# Designing a minibinder for the LPS-assembly lipoprotein

The target is the LPS-assembly lipoprotein from Paracoccaceae.

Target sequence: MWLSSRRGFLSAALALAGCGLTPVMEPSSQQLYNQVLIQAPVNRAEYELVRNLEAQLGGAKSARFALHYELKVTEDNIVVSAAQEISRYSLVGELEYSLLDNNGAILTHQSAKSFTGYSATGTTVATQRAQRDAYDRLMVILAKQVSTALLTLDLP

Starting binder: RTLLQQLQQLLIQLQRASRTKRKQQKKTPKKGIRVLRRRRRRSRRRRRQLRRLERILEILLKQMEQNPESSTEEQQEQVLEIMLMAIIIIA

The two are predicted to dock like this:
């Protein structure tokens, strides 16, 4: 007559292994915030893009990462109505970007794409204001897509 | 939820509209050649506009698939822009 002397102990060991091996996962937002040096802008659209990216990622105080990008904006006339003298334009933004570590290794390379629209009605000044507003709105959208993708990234 | 389905149905409608009627152009000239040539040019321009709108709608649908919980003000404006352009082109 014997008893299962060590089976209860083995079950306790398995439970300990599960609890003791819980990985310490840092969210990428904690690793990236204030740690990303964003490529310097050279035009107004890139300036608005960078401003919105800094609002999401914080300013680089001691950069451990670099963010490089290439922005292309295409404008198409979608609709022209001669009867109502209305032209609708679409701005499509394509943004290629790479996050690099402090050794220059590429951690990710991705793209973001979105669009905004505006109308050419009324005066030339009103149309220029509408176009500028559509550009600014497009940069907000692209910056949010980039920051969301980076903040959900698995970093080592 | 039903918004995504409505946009997908709009895409199907745009695809049908942009790709139809190419074969009717090679036909018999029952009317004056200048009238038929102008009618063909307007049809080609409308189909081009519909294809451009189709591409923009595809961008929005991909955006919504990647971020299904992002019902933002920007997304609502994008939906309105697509709907407005579709109404103007089709009318």
């Amino acid at each position: 007559m014997w008893l299962s002397s060590r089976r209860g102990f083995l079950s306790a060991a398995l439970a300990l292994a599960g609890c003791g091996l819980t990985p310490v996962m840092e969210p990428s937002s904690q690793q990236l915030y204030n740690q990303v040096l964003i490529q310097a802008p050279v035009n107004r659209a890139e300036y608005e893009l960078v401003r919105n990216l800094e609002a999401q990622l914080g300013g680089a105080k001691s950069a451990r990462f670099a963010l490089h990008y290439e922005l292309k904006v295409t404008e198409d006339n979608i609709v022209v109505s001669a009867a109502q003298e209305i032209s609708r334009y679409s701005l499509v933004g394509e943004l290629e970007y790479s996050l690099l570590d402090n050794n220059g290794a590429i951690l990710t390379h991705q793209s973001a794409k979105s669009f905004t629209g505006y109308s050419a009605t009324g005066t030339t000044v009103a149309t220029q204001r509408a176009q500028r507003d559509a550009y600014d709105r497009l940069m907000v959208i692209l910056a949010k897509q980039v920051s969301t993708a980076l903040l959900t990234l698995d970093l080592p | 939820r039903t918004l995504l389905q409505q946009l997908q149905q709009l895409l199907i409608q745009l695809q049908r509209a942009s790709r139809t009627k190419r074969k009717q152009q090679k036909k018999t000239p029952k009317k004056g050649i200048r009238v038929l040539r102008r009618r063909r040019r307007r049809s080609r321009r409308r189909r081009r506009q519909l294809r451009r709108l189709e591409r923009i709608l595809e961008i929005l649908l991909k955006q919504m698939e990647q971020n299904p919980e992002s019902s933002t003000e920007e997304q609502q404006e994008q939906v309105l822009e697509i709907m407005l352009m579709a109404i103007i082109i089709i009318a």

All structures and effects reported here are computer predictions, not measurements.

## The third helix and the area around target Phe115

Q: Trial 1 makes the changes E58R and E74D. Binder Glu58, in the second helix, has no stable target contact. Glu74, in the third, rests on target Ile141 and forms a salt bridge with Lys144. Is predicted binding gained or reduced?

A: Neither; it is about unchanged, and the starting design remains the incumbent, the best so far. Arg58 also finds no steady partner, while Asp74 keeps both contacts, suggesting that a shorter acid suffices.

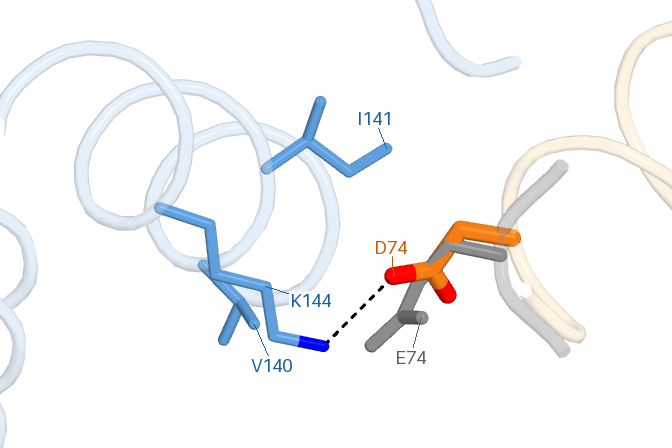
E74D near target Val140, Ile141 and Lys144, with the old side chain gray, the new one orange and target residues blue. In every panel, a dashed line is a polar contact in that particular model; the description keeps to bonds found in a majority of the models.

Q: Trial 2 tries Q78R and M85F in the third helix. Binder Gln78 hydrogen-bonds to target Ser114 and the backbone of Phe115, and also lies against Phe115. Met85 touches target Ile78. Is binding predicted to be tighter or looser?

A: Much looser, and the pair is dropped. No reliable bound arrangement emerges. Arginine may not reproduce the amide's hydrogen bonds, or phenylalanine may be too bulky; the trial cannot separate these possibilities.

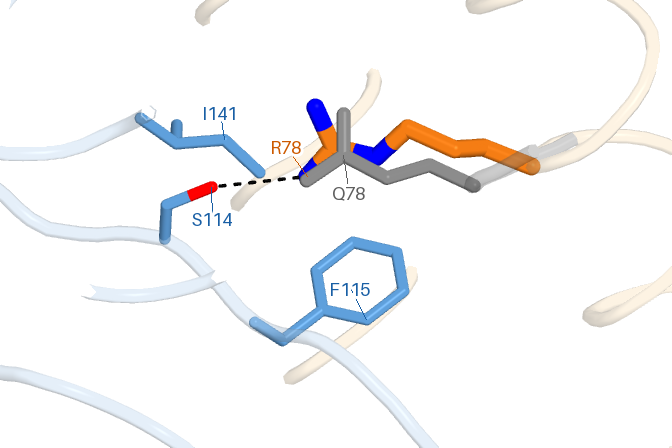
Q78R with target Ser114, Phe115 and Ile141.

Q: Trial 3 makes I82L, where the binder's third helix meets target Phe115. Where does its predicted binding land relative to the incumbent?

A: Below it, so Ile82 stays. Leu82 has no lasting target contact. The two residues are equal in size, so isoleucine's branch near the backbone probably suits the ring better.

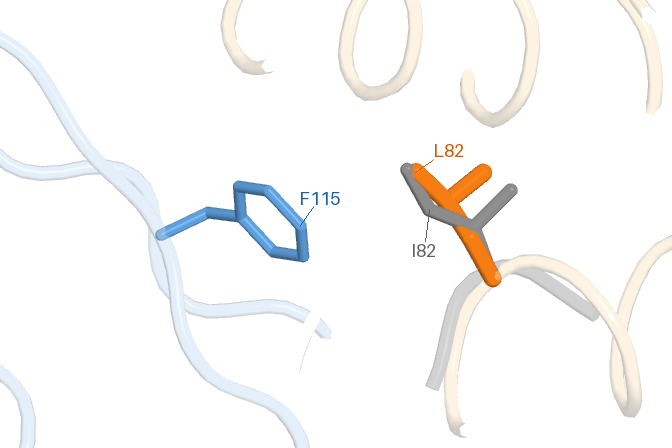
I82L beside target Phe115, with the old binder overlaid on the new pose.

Q: Trial 4 combines I56V and L60I in the second helix. Binder Ile56 contacts target Ile78 and Phe115, and Leu60 also leans on Phe115. What is expected to happen to binding?

A: It probably deteriorates sharply, and neither change is kept. The variant cannot be placed on the target with confidence. Shortening one side chain and reshaping the other may together weaken the hydrophobic cover over Phe115.

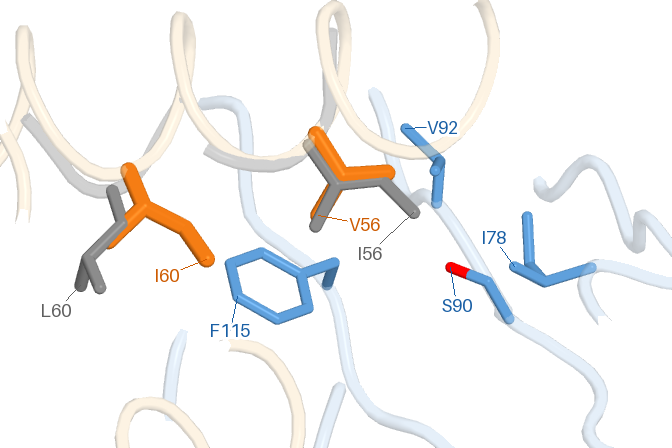
I56V and L60I overlaid on the earlier pose, with target Ile78, Ser90, Val92 and Phe115.

Q: Trial 5 pairs I56L with E58R. Binder Ile56 sits against target Ile78 and Phe115, while Glu58 has no regular partner. What is the predicted net effect on binding?

A: A net gain, making this variant the incumbent. Leu56 keeps both contacts and adds target Ser90, although binder Gln49 loses its hydrogen bond to the backbone of target Ile78. Arg58 still makes no steady contact and was part of a neutral pair in trial 1, so leucine's fit is the likelier cause, though it is not tested alone.

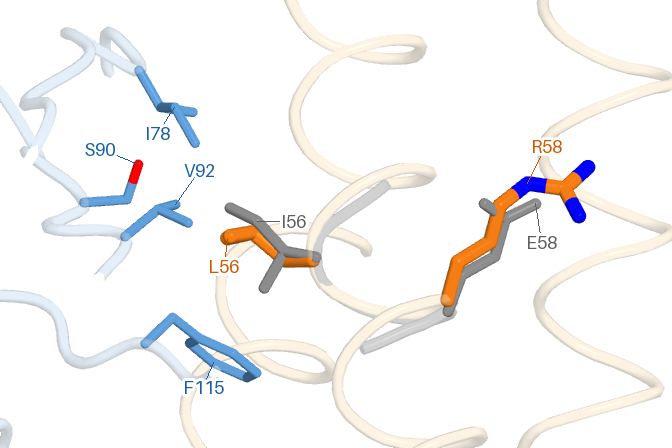
I56L and E58R, with target Ile78, Ser90, Val92 and Phe115.

## The strand at target Ile78 and its neighbours

Q: Trial 6 makes Q49S in the second helix, where binder Gln49 now only grazes target Val79. How would you characterise the predicted effect?

A: Favourable: modelled binding improves, and Ser49 joins the incumbent. It hydrogen-bonds to the backbone of Val79. Binder Arg45 now reaches Val79 too, and Met85 and Ile89 meet target Val80. A short polar side chain plausibly lets the binder settle closer to this strand.

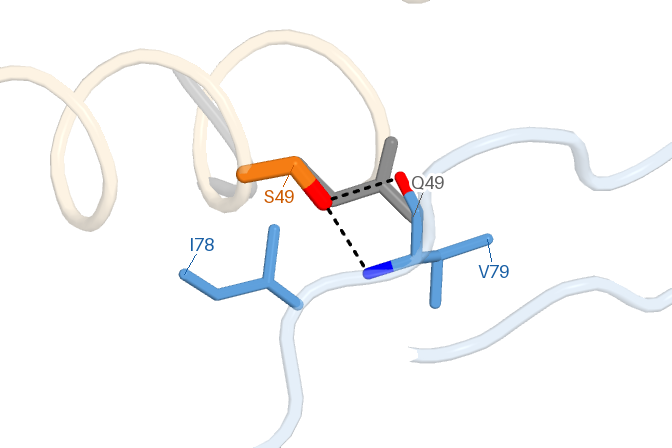
Q49S beside target Ile78 and Val79.

Q: Trial 7 introduces L56F and M85R. Binder Leu56 contacts target Ser90 and Phe115, and Met85 lies against target Ile78, Val80 and Arg88. Is predicted binding gained or reduced?

A: Greatly reduced, so the incumbent stands. No dependable pose is found. A ring may crowd position 56, and Arg85 would bring positive charge toward target Arg88; either could be responsible.

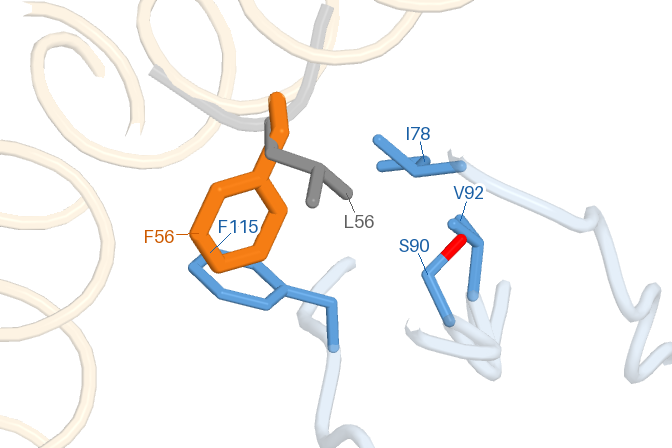
L56F overlaid on the earlier pose, with target Ile78, Ser90, Val92 and Phe115.

Q: Trial 8 tries L53K and N67G. Binder Leu53, in the second helix, brushes target Ile78, and the loop residue Asn67 brushes target Thr148. Tighter or looser, by prediction?

A: Far looser, and both are discarded. The binder's placement becomes uncertain. Losing such light contacts hardly explains this, but a charge beside Ile78 or a more flexible loop might.

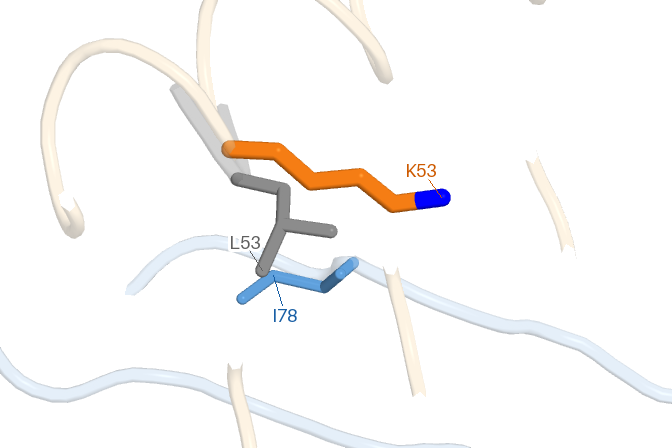
L53K near target Ile78.

Q: Trial 9 makes L53W alone, again replacing the binder leucine that skims target Ile78. Where does its predicted binding land against the incumbent?

A: Below it; Leu53 remains. Trp53 makes no consistent target contact. Binder Arg45 and Ser49 lose their hold on target Val79, and Met85 loses Val80. The large ring may disturb how the helices sit against the strand.

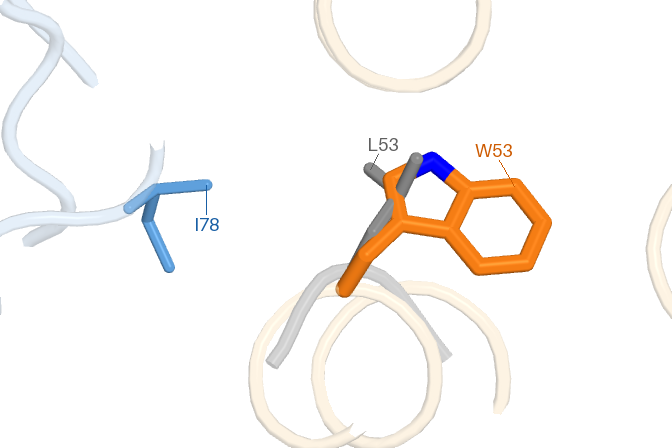
L53W near target Ile78.

Q: Trial 10 makes L56M, replacing the binder leucine that rests on target Ser90 and Phe115. What is expected to happen to binding?

A: It probably deteriorates, and Leu56 is retained. Met56 touches the same residues and binder Arg52 gains a salt bridge to target Asp76, but binder Ile59 loses target Val92. An unbranched, flexible chain may support the neighbouring packing less well.

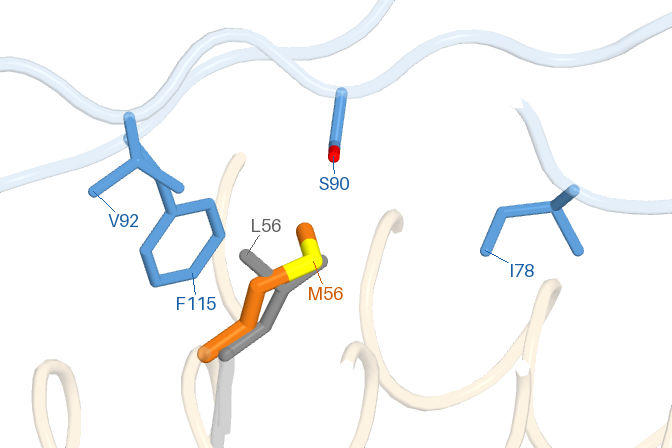
L56M among target Ile78, Ser90, Val92 and Phe115.

Q: Trial 11 combines S49W and I89V. Binder Ser49 hydrogen-bonds to the backbone of target Val79, and Ile89, late in the third helix, contacts Val80. What is the predicted net effect?

A: A net loss, so neither is adopted. Trp49 lies on target Ile78 and Val79 without the hydrogen bond, while Val89 only grazes Ile78. The third helix gains contacts elsewhere, but binder Arg45, Arg52 and Leu56 each lose one. Bulk at 49 may push the second helix away, though the smaller valine could also contribute.

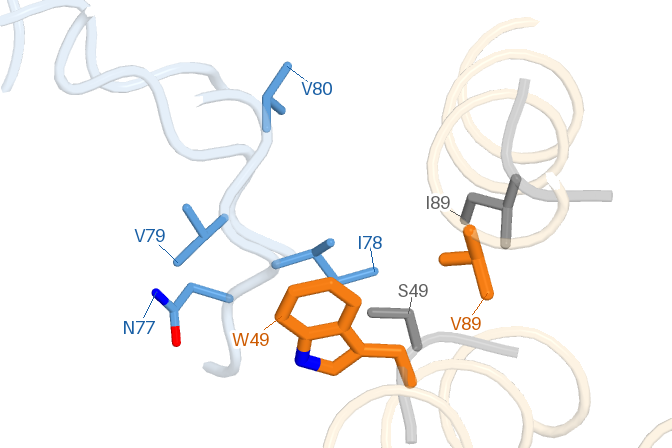
S49W and I89V with target Asn77, Ile78, Val79 and Val80.

## The edges of the interface

Q: Trial 12 tries Q63I and I88L. Binder Gln63, in the second helix, hydrogen-bonds to target Ser114 and Gln145; Ile88, in the third, touches Val80. How would you characterise the predicted effect?

A: Unfavourable: modelled binding suffers, and the incumbent holds. Ile63 lies against target Lys113, Ser114 and Phe115, while Leu88 has no stable contact. The binder shifts, gaining contacts through Met64 and Glu74 but losing target Val79 and Arg52's packing on target Asp76. Gln63's hydrogen bonds may help fix the pose, although the two effects cannot be separated.

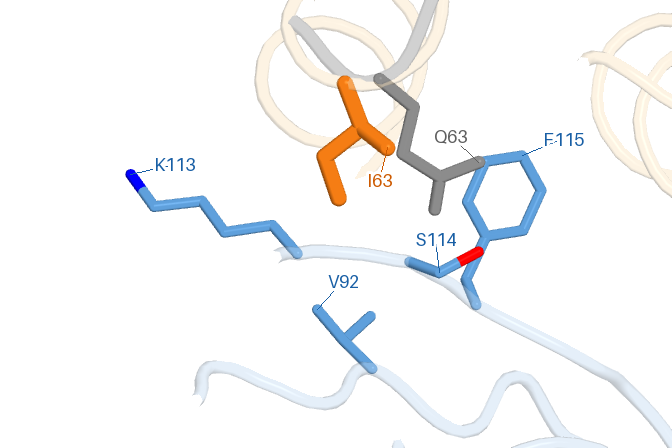
Q63I with target Val92, Lys113, Ser114 and Phe115, the old binder overlaid on the new pose.

Q: Trial 13 makes N67D and I88T. Binder Asn67 just reaches target Thr148, and Ile88 rests on Val80. Is predicted binding gained or reduced?

A: Neither; it is essentially unchanged, and the pair is not kept. Asp67 has no steady partner, while Thr88 still meets Val80. That contact apparently tolerates a smaller, partly polar residue.

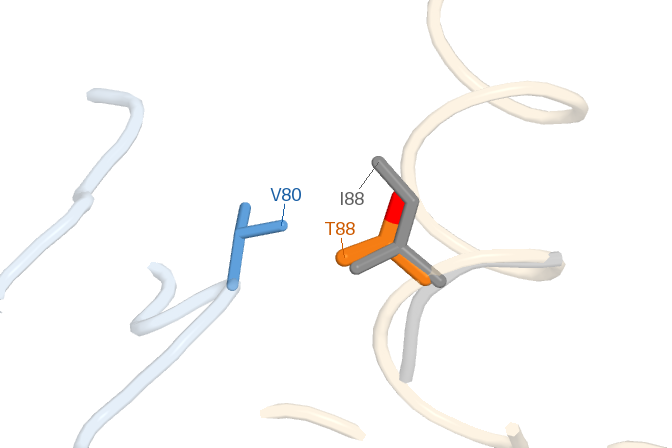
I88T beside target Val80.

Q: Trial 14 introduces E77W and I88M in the third helix. Binder Glu77 makes only slight contact with target Arg137, and Ile88 touches Val80. Is binding predicted to be tighter or looser?

A: Neither, really, and the incumbent stays. Trp77 makes no stable contact, and Met88 preserves the one with Val80. The acid at 77 seems to contribute little here.

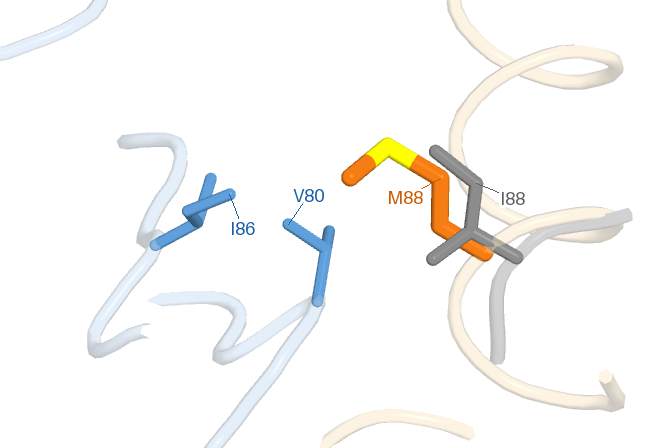
I88M with target Val80 and Ile86.

## The central contacts and their surroundings

Q: Trial 15 pairs L56F with I88F. Binder Leu56 contacts target Ser90 and Phe115, and Ile88 contacts Val80. Where does predicted binding land relative to the incumbent?

A: Far below it, and both changes are set aside. No trustworthy pose emerges. Phe56 is shared with trial 7, which points toward crowding there, though it is never tested alone.

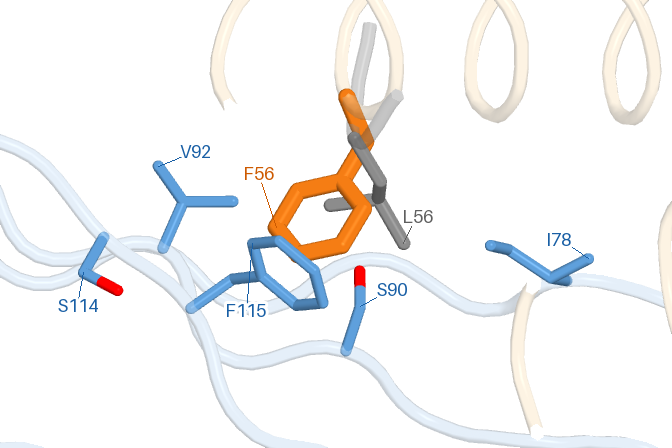
L56F overlaid on the earlier pose, with target Ile78, Ser90, Val92, Ser114 and Phe115.

Q: Trial 16 makes R52V and L56H in the second helix. Binder Arg52 lies against target Asp76 and Ile78 and hydrogen-bonds to the backbone of Asn77. Leu56 meets Ser90 and Phe115. What is expected to happen to binding?

A: It probably deteriorates sharply, so the incumbent is unchanged. Val52 keeps the packing but loses the hydrogen bond. His56 keeps its neighbours and hydrogen-bonds to Ser90. Despite gains elsewhere, binder Ile59 loses target Val92, and Met85 loses Val80 and Arg88. The missing backbone bond, a polar ring beside Phe115, or both may be costly.

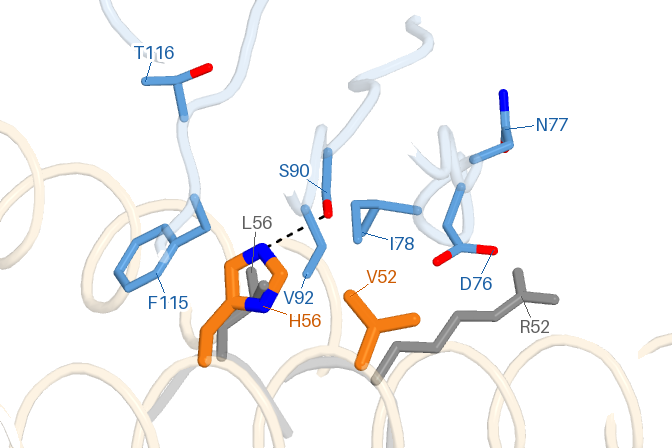
L56H and R52V with target Asp76, Asn77, Ile78, Ser90, Val92 and Phe115.

Q: Trial 17 makes Q63N, shortening the binder amide that hydrogen-bonds to target Ser114 and Gln145. What is the predicted net effect?

A: No clear net effect, and Gln63 stays. Asn63 bonds to the backbone of target Lys113 instead, and binder Arg52 gains a salt bridge to target Asp76. These new interactions may offset the lost ones.

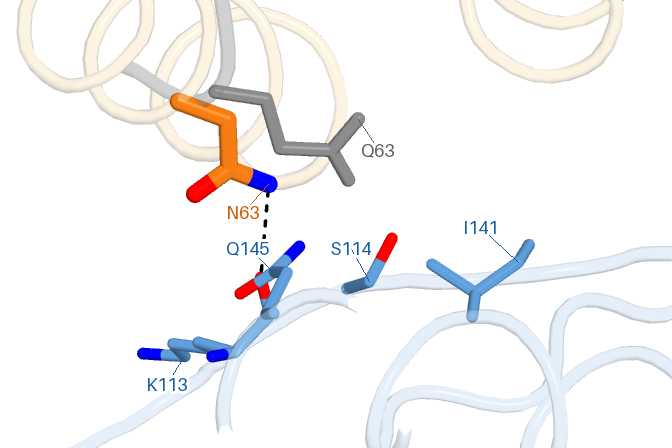
Q63N with target Lys113, Ser114, Ile141 and Gln145.

Q: Trial 18 combines R34K and M85P. Binder Arg34, in the second helix, has no stable target contact; Met85 touches target Ile78, Val80 and Arg88. How would you characterise the predicted effect?

A: Favourable: modelled binding improves, and the variant becomes the incumbent. Lys34 also lacks a steady partner, and Pro85 keeps only Val80. Binder Ser49 and Leu53 now pack against target Ile78 and Arg52 forms a salt bridge with Asp76, while Arg45 loses Val79. Proline often disrupts helices, but here its compactness may make room for the second helix. Neither change is tested alone.

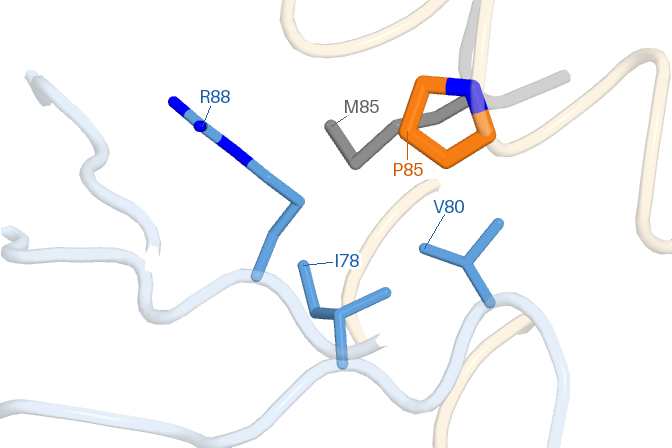
M85P with target Ile78, Val80 and Arg88.

## What this target wants from a binder

The best design overall carries R34K, Q49S, I56L, E58R and M85P. It has a confidently modelled interface and is predicted to bind far better than the start.

Final binder: RTLLQQLQQLLIQLQRASRTKRKQQKKTPKKGIKVLRRRRRRSRRRRRSLRRLERLLRILLKQMEQNPESSTEEQQEQVLEIMLPAIIIIA

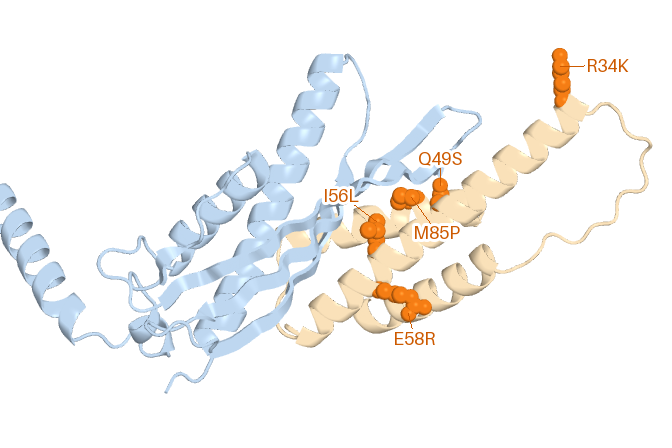
The final complex, with the target pale blue, the binder pale orange and side chains that differ from the start as orange spheres.

The predictions favor closely fitting aliphatic side chains around target Phe115, supplied by binder Leu56, Ile59, Leu60 and Ile82. Shape matters: methionine at 56 and leucine at 82 each lower predicted binding.

Along the target strand from Asp76 to Val80, they favor a small hydrogen-bonding residue at binder position 49, arginine at 52 and leucine at 53. Binder Pro85, Ile88 and Ile89 cover Val80, with threonine or methionine apparently tolerated at 88.

Polar contacts complete the modelled interface. Binder Gln78 and an amide at 63 bond to the target strand around Ser114, and acids at 74 and 81 pair with target Lys144 and Arg88. Binder Arg55 pairs with target Asp76 and Glu94, though it sits near the like-charged Lys113. Positions 55 and 81 are untested.

The predictions argue against tryptophan at binder position 53. With less certainty, because these changes come in pairs, they also discourage rings at 49 and 56, lysine at 53, isoleucine at 63, arginine at 78, and phenylalanine or arginine at 85.